User: Which surface of the target does this nanobody cover?

The target, a copper-binding protein from an unclassified Caulobacter: MRAPLPFAALAAFLALSPPAVSAQAQGGEWSSAQTIEIQLSNYKFEPNTITMRRGQPYRLHLVSTGDHSFSSPKFFAAAQIAPQDAAMVTGGKIEVDKGAPRDVLLIPQQVGTYEFHCTHFMHAPMGMSGHITVQ

The starting nanobody: DVQLVESGGGLVQAGGSLGLSCAASGTIPIPVLAGWYRQAPGKQREMVATSTEDGYALYADSAKGRFTISRDNAKNTVYLQMNSLKPEDTAVYYCNYRMFDSSDNLRDYWGQGTQVTVSS

Expert: It covers the target's helical stretch around Pro73, Ala77 and Ala78, the strand residues Ala79, Gln80 and Ile107, and loops carrying Arg54, Gln109 and Gln110. Numbering runs sequentially along each chain, not by an antibody scheme. Every structure and binding outcome here is computed, not measured.

User: In the binder's CDR3, Asn105 has no lasting contact and Leu106 rests on target Ala77. Do Asn105→Leu and Leu106→Asn together reduce affinity?

Expert: No, predicted affinity increases, so this variant becomes the reference, the design to beat. Both new residues brush target Gly91, and Asn106 also grazes Pro73, Phe76, Ala77 and Gly92. The pose shifts, and binder Thr50 and Tyr56 gain hydrogen bonds among target Gln80 and Gln109. That reseating may be the benefit, though neither swap can be credited alone.

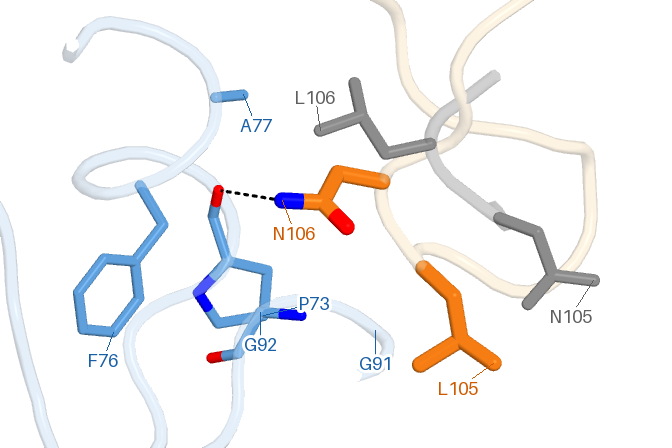
Asn105→Leu and Leu106→Asn near target Pro73, Ala77 and Gly91, with old side chains gray, new ones orange and target residues blue. Here and below, any dashes link polar atoms that lie close in one sampled model; the text counts only contacts that most of the models share.

User: Leu33 in CDR1 sits against target Ala78 and Gln109. Would the binder bind better or worse after Leu33→Trp?

Expert: Much worse, by prediction. No reliable pose emerges, probably because the indole is too bulky for the space leucine fills.

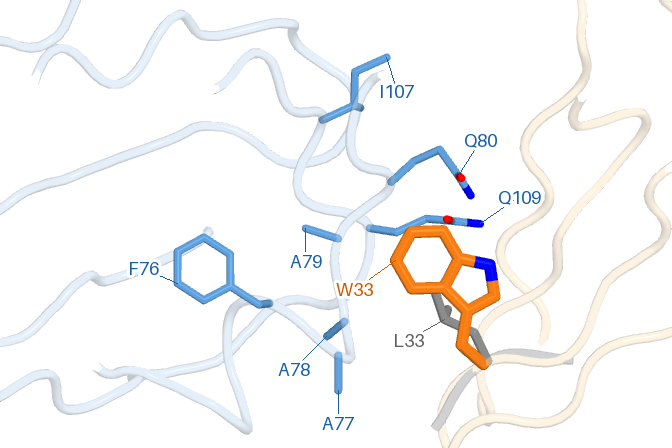
Leu33→Trp overlaid on the earlier pose, by target Ala78 and Gln109.

User: Thr52 in CDR2 lies against target Gln109 and Gln110. Would you expect Thr52→Ala to help engagement?

Expert: Yes, it should help, and the swap joins the reference. Ala52 touches only Gln109, while binder Tyr56 gains contact with target Gly55. A smaller side chain may let the loop settle closer.

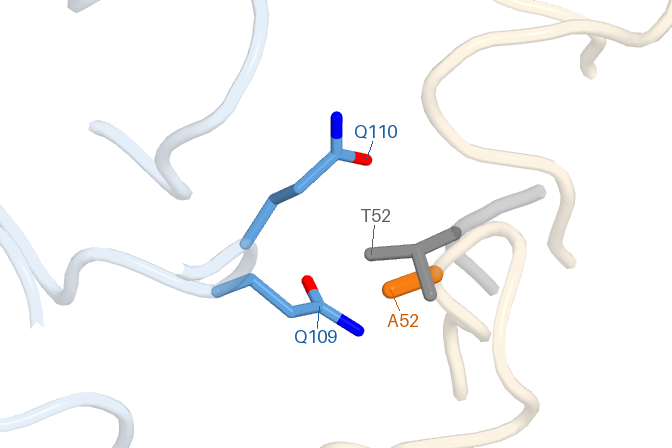
Thr52→Ala beside target Gln109 and Gln110.

User: In CDR2, Asp54 forms a salt bridge with target Arg54, and Leu58 contacts target Gln80, Ile107 and Gln109. Determine whether binding rises after Asp54→Glu with Leu58→Arg.

Expert: No, predicted binding falls steeply, leaving no trustworthy pose. Arginine puts a charge where leucine meets a hydrophobic isoleucine, and the longer glutamate could misplace the salt bridge. Either might be responsible.

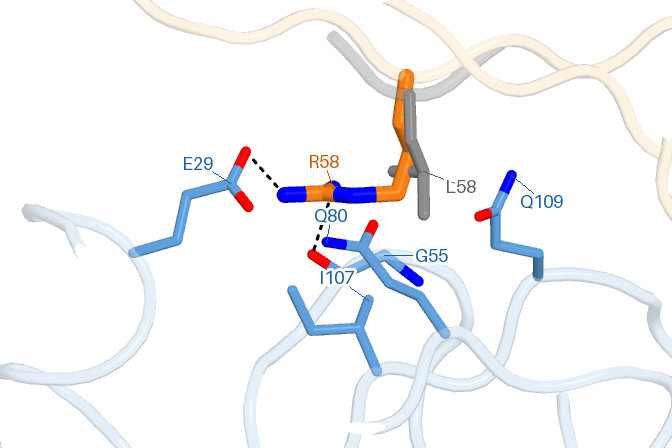
Leu58→Arg near target Gln80, Ile107 and Gln109.

User: Ala57 in CDR2 just grazes target Gln109. What's the likely effect of Ala57→Ser?

Expert: Likely a loss in binding. Serine grazes the same residue, but the pose shifts. The contacts don't explain the loss.

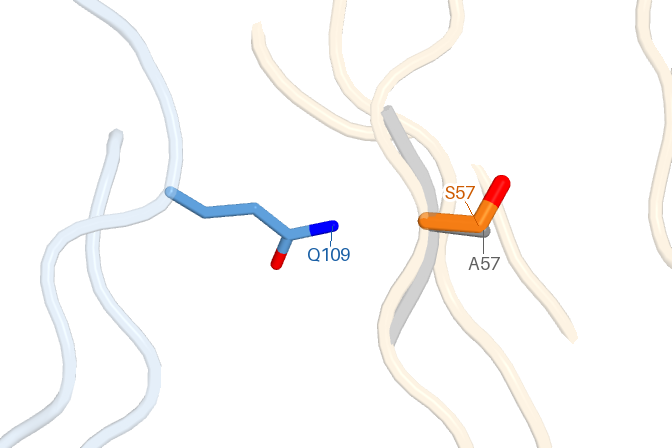
Ala57→Ser by target Gln109, with the old binder overlaid on the new pose.

User: Phe100 in CDR3 leans on target Pro73, Lys74 and Ala77. Does Phe100→Gln reduce affinity?

Expert: No, predicted affinity seems steady, and the reference stays. Glutamine gives up Pro73, keeps the other two and hydrogen-bonds to the Lys74 backbone. That bond may offset the lost ring packing.

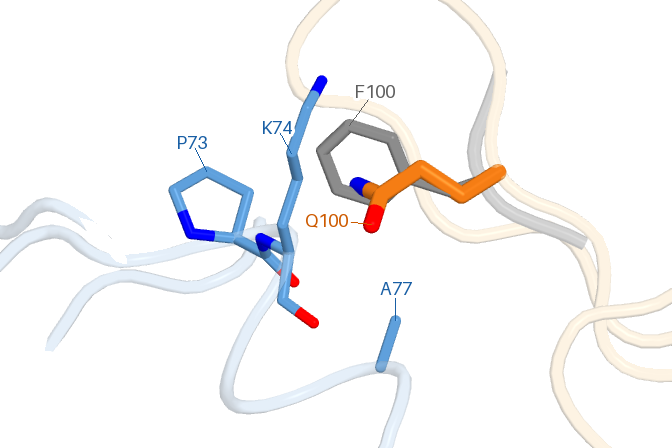
Phe100→Gln by target Pro73, Lys74 and Ala77, with the old binder overlaid on the new pose.

User: Tyr56 in CDR2 lies on target Arg54 and Gly55, with a backbone hydrogen bond to Gln109. Is binding better or worse after Tyr56→Val?

Expert: Neither, it should be similar, so tyrosine stays. Valine keeps only the Arg54 contact. Binder Thr50 loses its hold on target Gln80 and its backbone bond to Gln109, but binder Tyr37 bonds to Gln80, and binder Val32 and Glu53 reach target Gln110. These trades seem to cancel.

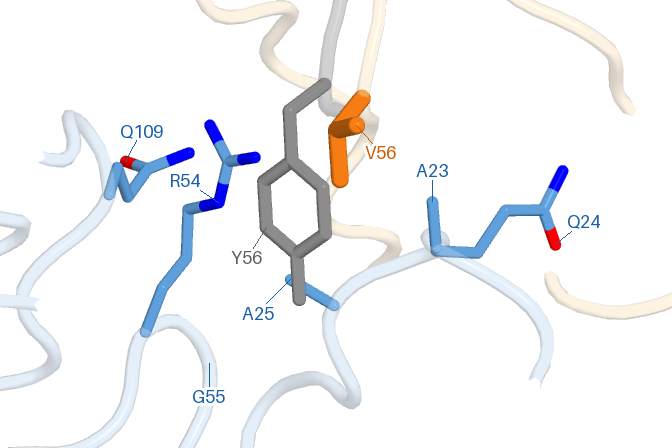
Tyr56→Val near target Arg54, Gly55 and Gln109.

User: Val32 in CDR1 touches target Ala78. Would you expect Val32→His to help?

Expert: No, predicted engagement seems unaffected, and the swap isn't kept. Histidine finds no lasting partner, and binder Thr50 and Ala52 lose some packing. Binder Phe100 moves from target Pro73 to Ala78, perhaps covering for the valine.

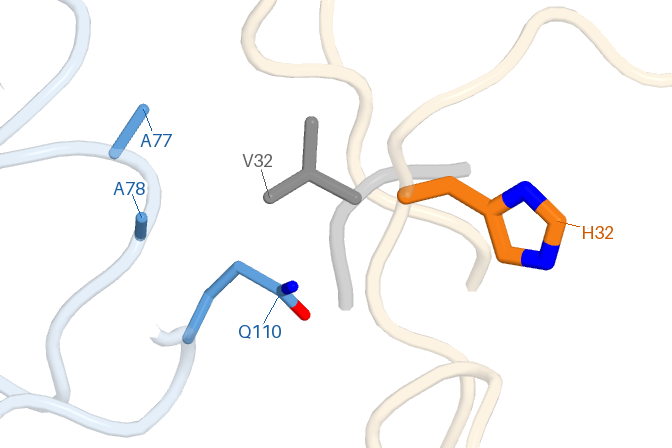
Val32→His near target Ala77, Ala78 and Gln110.

User: Take Tyr56, on target Arg54, Gly55 and Gln109, together with Phe100, on target Pro73, Lys74 and Ala77. Determine whether binding rises after Tyr56→Glu with Phe100→Gln.

Expert: No, it falls sharply in the prediction, and no dependable pose is found. Gln100 is tolerated alone, so suspicion falls on the glutamate or on the combination.

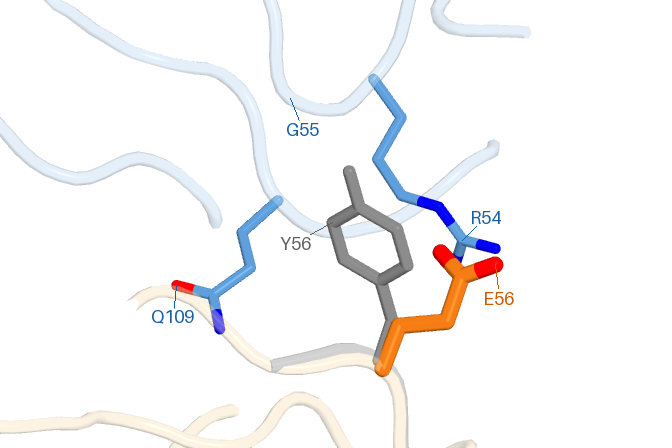
Tyr56→Glu overlaid on the earlier pose, by target Arg54, Gly55 and Gln109.

User: Arg98 in CDR3 rests on target Ala77 and hydrogen-bonds to the backbone of Ala77 and Ala79. What's the likely effect of Arg98→Met?

Expert: Likely a large loss in binding, with no convincing pose. Methionine is long and flexible too, but cannot donate hydrogen bonds to backbone carbonyls, which is probably arginine's job here.

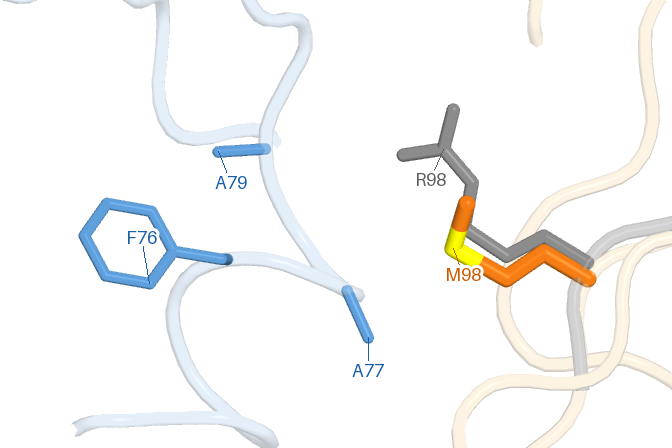
Arg98→Met overlaid on the earlier pose, by target Phe76, Ala77 and Ala79.

User: Tyr56 covers target Arg54 and Gly55, and Leu58 covers target Gln80, Ile107 and Gln109. Do Tyr56→Gln and Leu58→Phe together reduce affinity?

Expert: Yes, predicted affinity decreases greatly. The pose shifts, Gln56 keeps only Arg54, and Phe58 lies on Arg54, Gly55 and Gln109, away from Gln80 and Ile107. Binder Thr50 also loses Gln80 and its backbone bond to Gln109. CDR2 appears to slip from its seat, though the blame can't be divided.

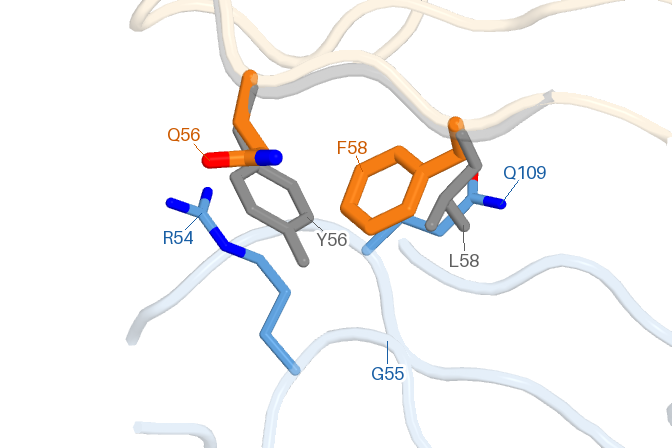
Tyr56→Gln and Leu58→Phe by target Arg54, Gly55 and Gln109, with the old binder overlaid on the new pose.

User: Binder Asp54 pairs with target Arg54, and Phe100 sits on target Pro73, Lys74 and Ala77. Would binding be better or worse after Asp54→Ile with Phe100→Met?

Expert: Far worse, the prediction suggests. The binder adopts a different pose, with Ile54 on target Arg54 and Gly55, and Met100 on target Ala78 and Gln110. Losing the salt bridge is a plausible cause, but methionine may contribute.

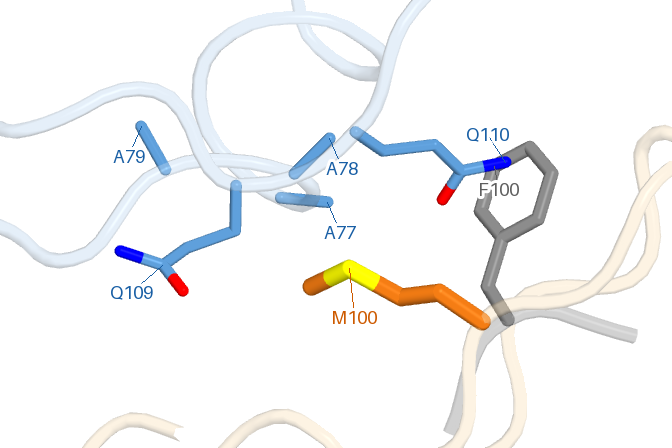
Phe100→Met near target Ala78 and Gln110, with the old binder overlaid on the new pose.

User: Thr50 in CDR2 presses on target Gln80 and hydrogen-bonds to it and to Gln109, which its backbone also bonds. Would you expect Thr50→Ser to help?

Expert: Yes, it should help, and this variant becomes the reference. Serine keeps all those hydrogen bonds and sheds only the packing on Gln80. The hydroxyl seems to be the useful part, while threonine's methyl may crowd the site.

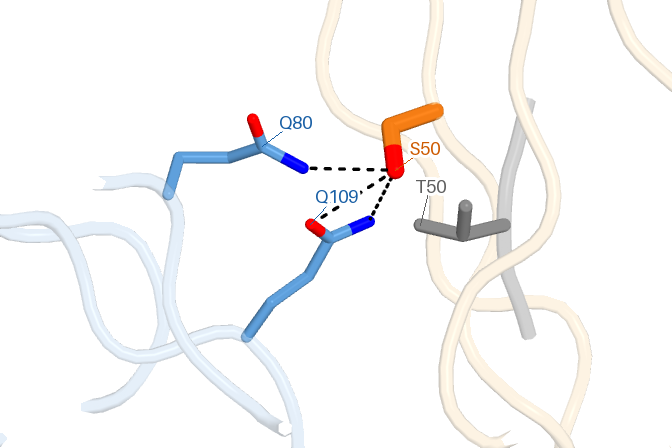
Thr50→Ser beside target Gln80 and Gln109.

User: Leu33 contacts target Ala78 and Gln109, while Tyr59 in CDR2 has no regular partner. Determine whether binding rises after Leu33→Met with Tyr59→Arg.

Expert: No, predicted binding falls. Methionine keeps both contacts, and Arg59 only skims target Glu29, without a salt bridge. The contacts don't reveal why, or which swap matters.

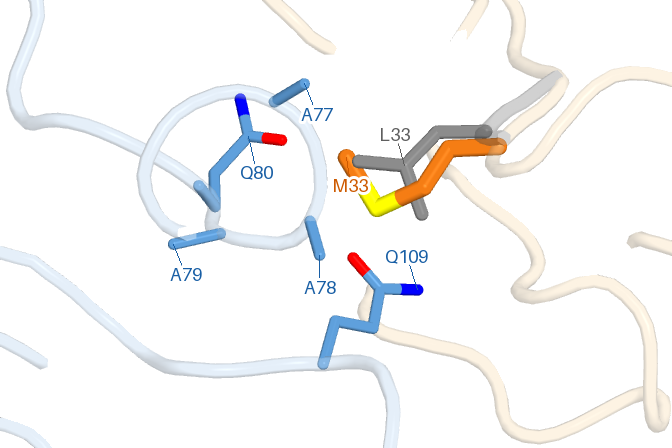
Leu33→Met near target Ala78 and Gln109.

User: Arg98 now rests on target Ala77 and bonds to the Ala79 backbone. What's the likely effect of Arg98→Leu?

Expert: Likely a severe loss in binding, without a credible pose. As with methionine, hydrophobic contact apparently cannot replace arginine's hydrogen bonding.

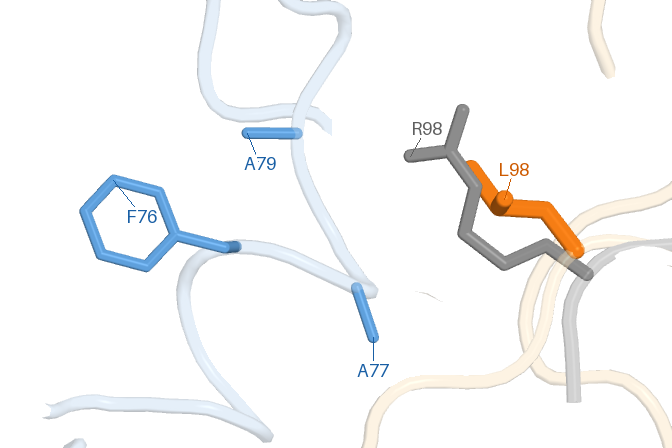
Arg98→Leu overlaid on the earlier pose, by target Phe76, Ala77 and Ala79.

User: Tyr56 now lies against target Arg54, Gly55 and Gln109, keeping its backbone bond to Gln109. Does Tyr56→Ser reduce affinity?

Expert: Yes, predicted affinity drops heavily. Serine still touches Arg54 and bonds to the Gln109 backbone, and binder Glu53 gains a backbone bond to target Gln110. Since valine is tolerated, the missing ingredient is probably nonpolar bulk rather than the ring itself.

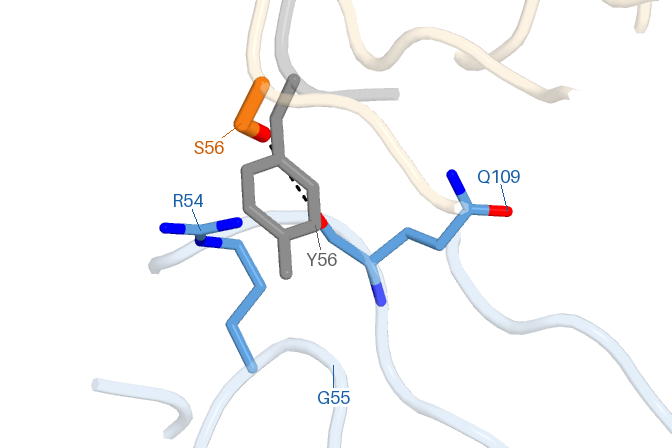
Tyr56→Ser near target Arg54, Gly55 and Gln109.

User: Starting from those same tyrosine contacts, would binding be better or worse after Tyr56→Glu alone?

Expert: Much worse, according to the prediction, which finds no secure pose. So glutamate is damaging even without Gln100. Although target Arg54 offers an opposite charge, this spot seems to need packing against its hydrocarbon stem.

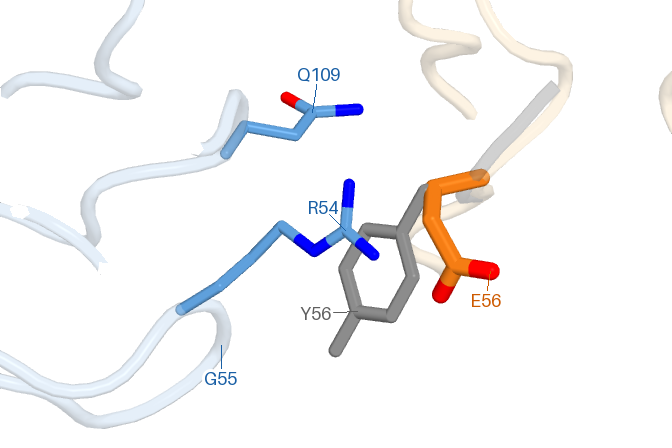
Tyr56→Glu overlaid on the earlier pose, by target Arg54, Gly55 and Gln109.

User: Would you expect Tyr56→Arg, in that same spot on target Arg54, Gly55 and Gln109, to help?

Expert: No, it should hinder engagement badly, and no reliable pose appears. Repulsion from target Arg54 may contribute, but both charges fail, so lost nonpolar packing is the likelier common cause.

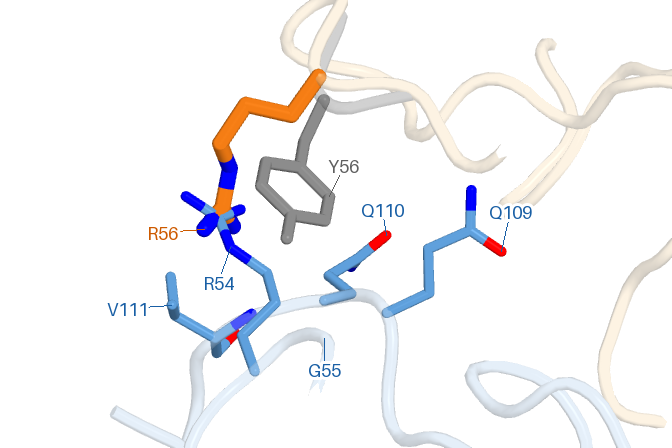
Tyr56→Arg overlaid on the earlier pose, by target Arg54, Gly55 and Gln109.

User: Which design comes out best overall?

Expert: The one carrying Thr50→Ser, Thr52→Ala, Asn105→Leu and Leu106→Asn. It is predicted to bind far better than the start, though its modelled interface is only moderately confident.

Its sequence: DVQLVESGGGLVQAGGSLGLSCAASGTIPIPVLAGWYRQAPGKQREMVASSAEDGYALYADSAKGRFTISRDNAKNTVYLQMNSLKPEDTAVYYCNYRMFDSSDLNRDYWGQGTQVTVSS

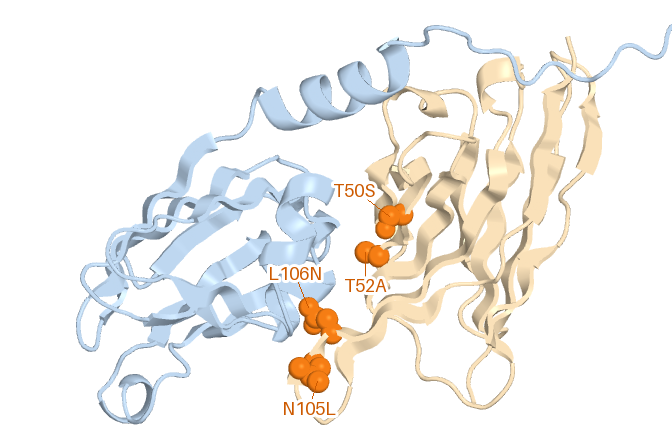
The final complex, with the target pale blue, the binder pale orange and the changed side chains as orange spheres.

User: What does this target want from a binder?

Expert: Around target Gln80 and Gln109, the predictions favor a close-fitting CDR2, with a small hydroxyl at binder position 50, alanine at 52 and 57, and hydrogen-bond support from framework Tyr37. Position 56 needs nonpolar bulk against target Arg54, from tyrosine or, in the one background tried, valine. Leu33 fits against target Ala78 and Gln109. Binder Leu58, on target Ile107, and binder Asp54, salt-bridged to target Arg54, look worth keeping, though neither is changed alone.

In CDR3, they favor Arg98 bonding to the target's Ala79 backbone, along with the pairing of Leu105 on target Gly91 and Asn106, which ends up bonded to the target's Pro73 backbone. Binder positions 32 and 100 are more forgiving, accepting histidine and glutamine respectively.

The predictions argue against tryptophan at binder position 33, charged or small polar side chains at 56, and hydrophobic replacements for Arg98.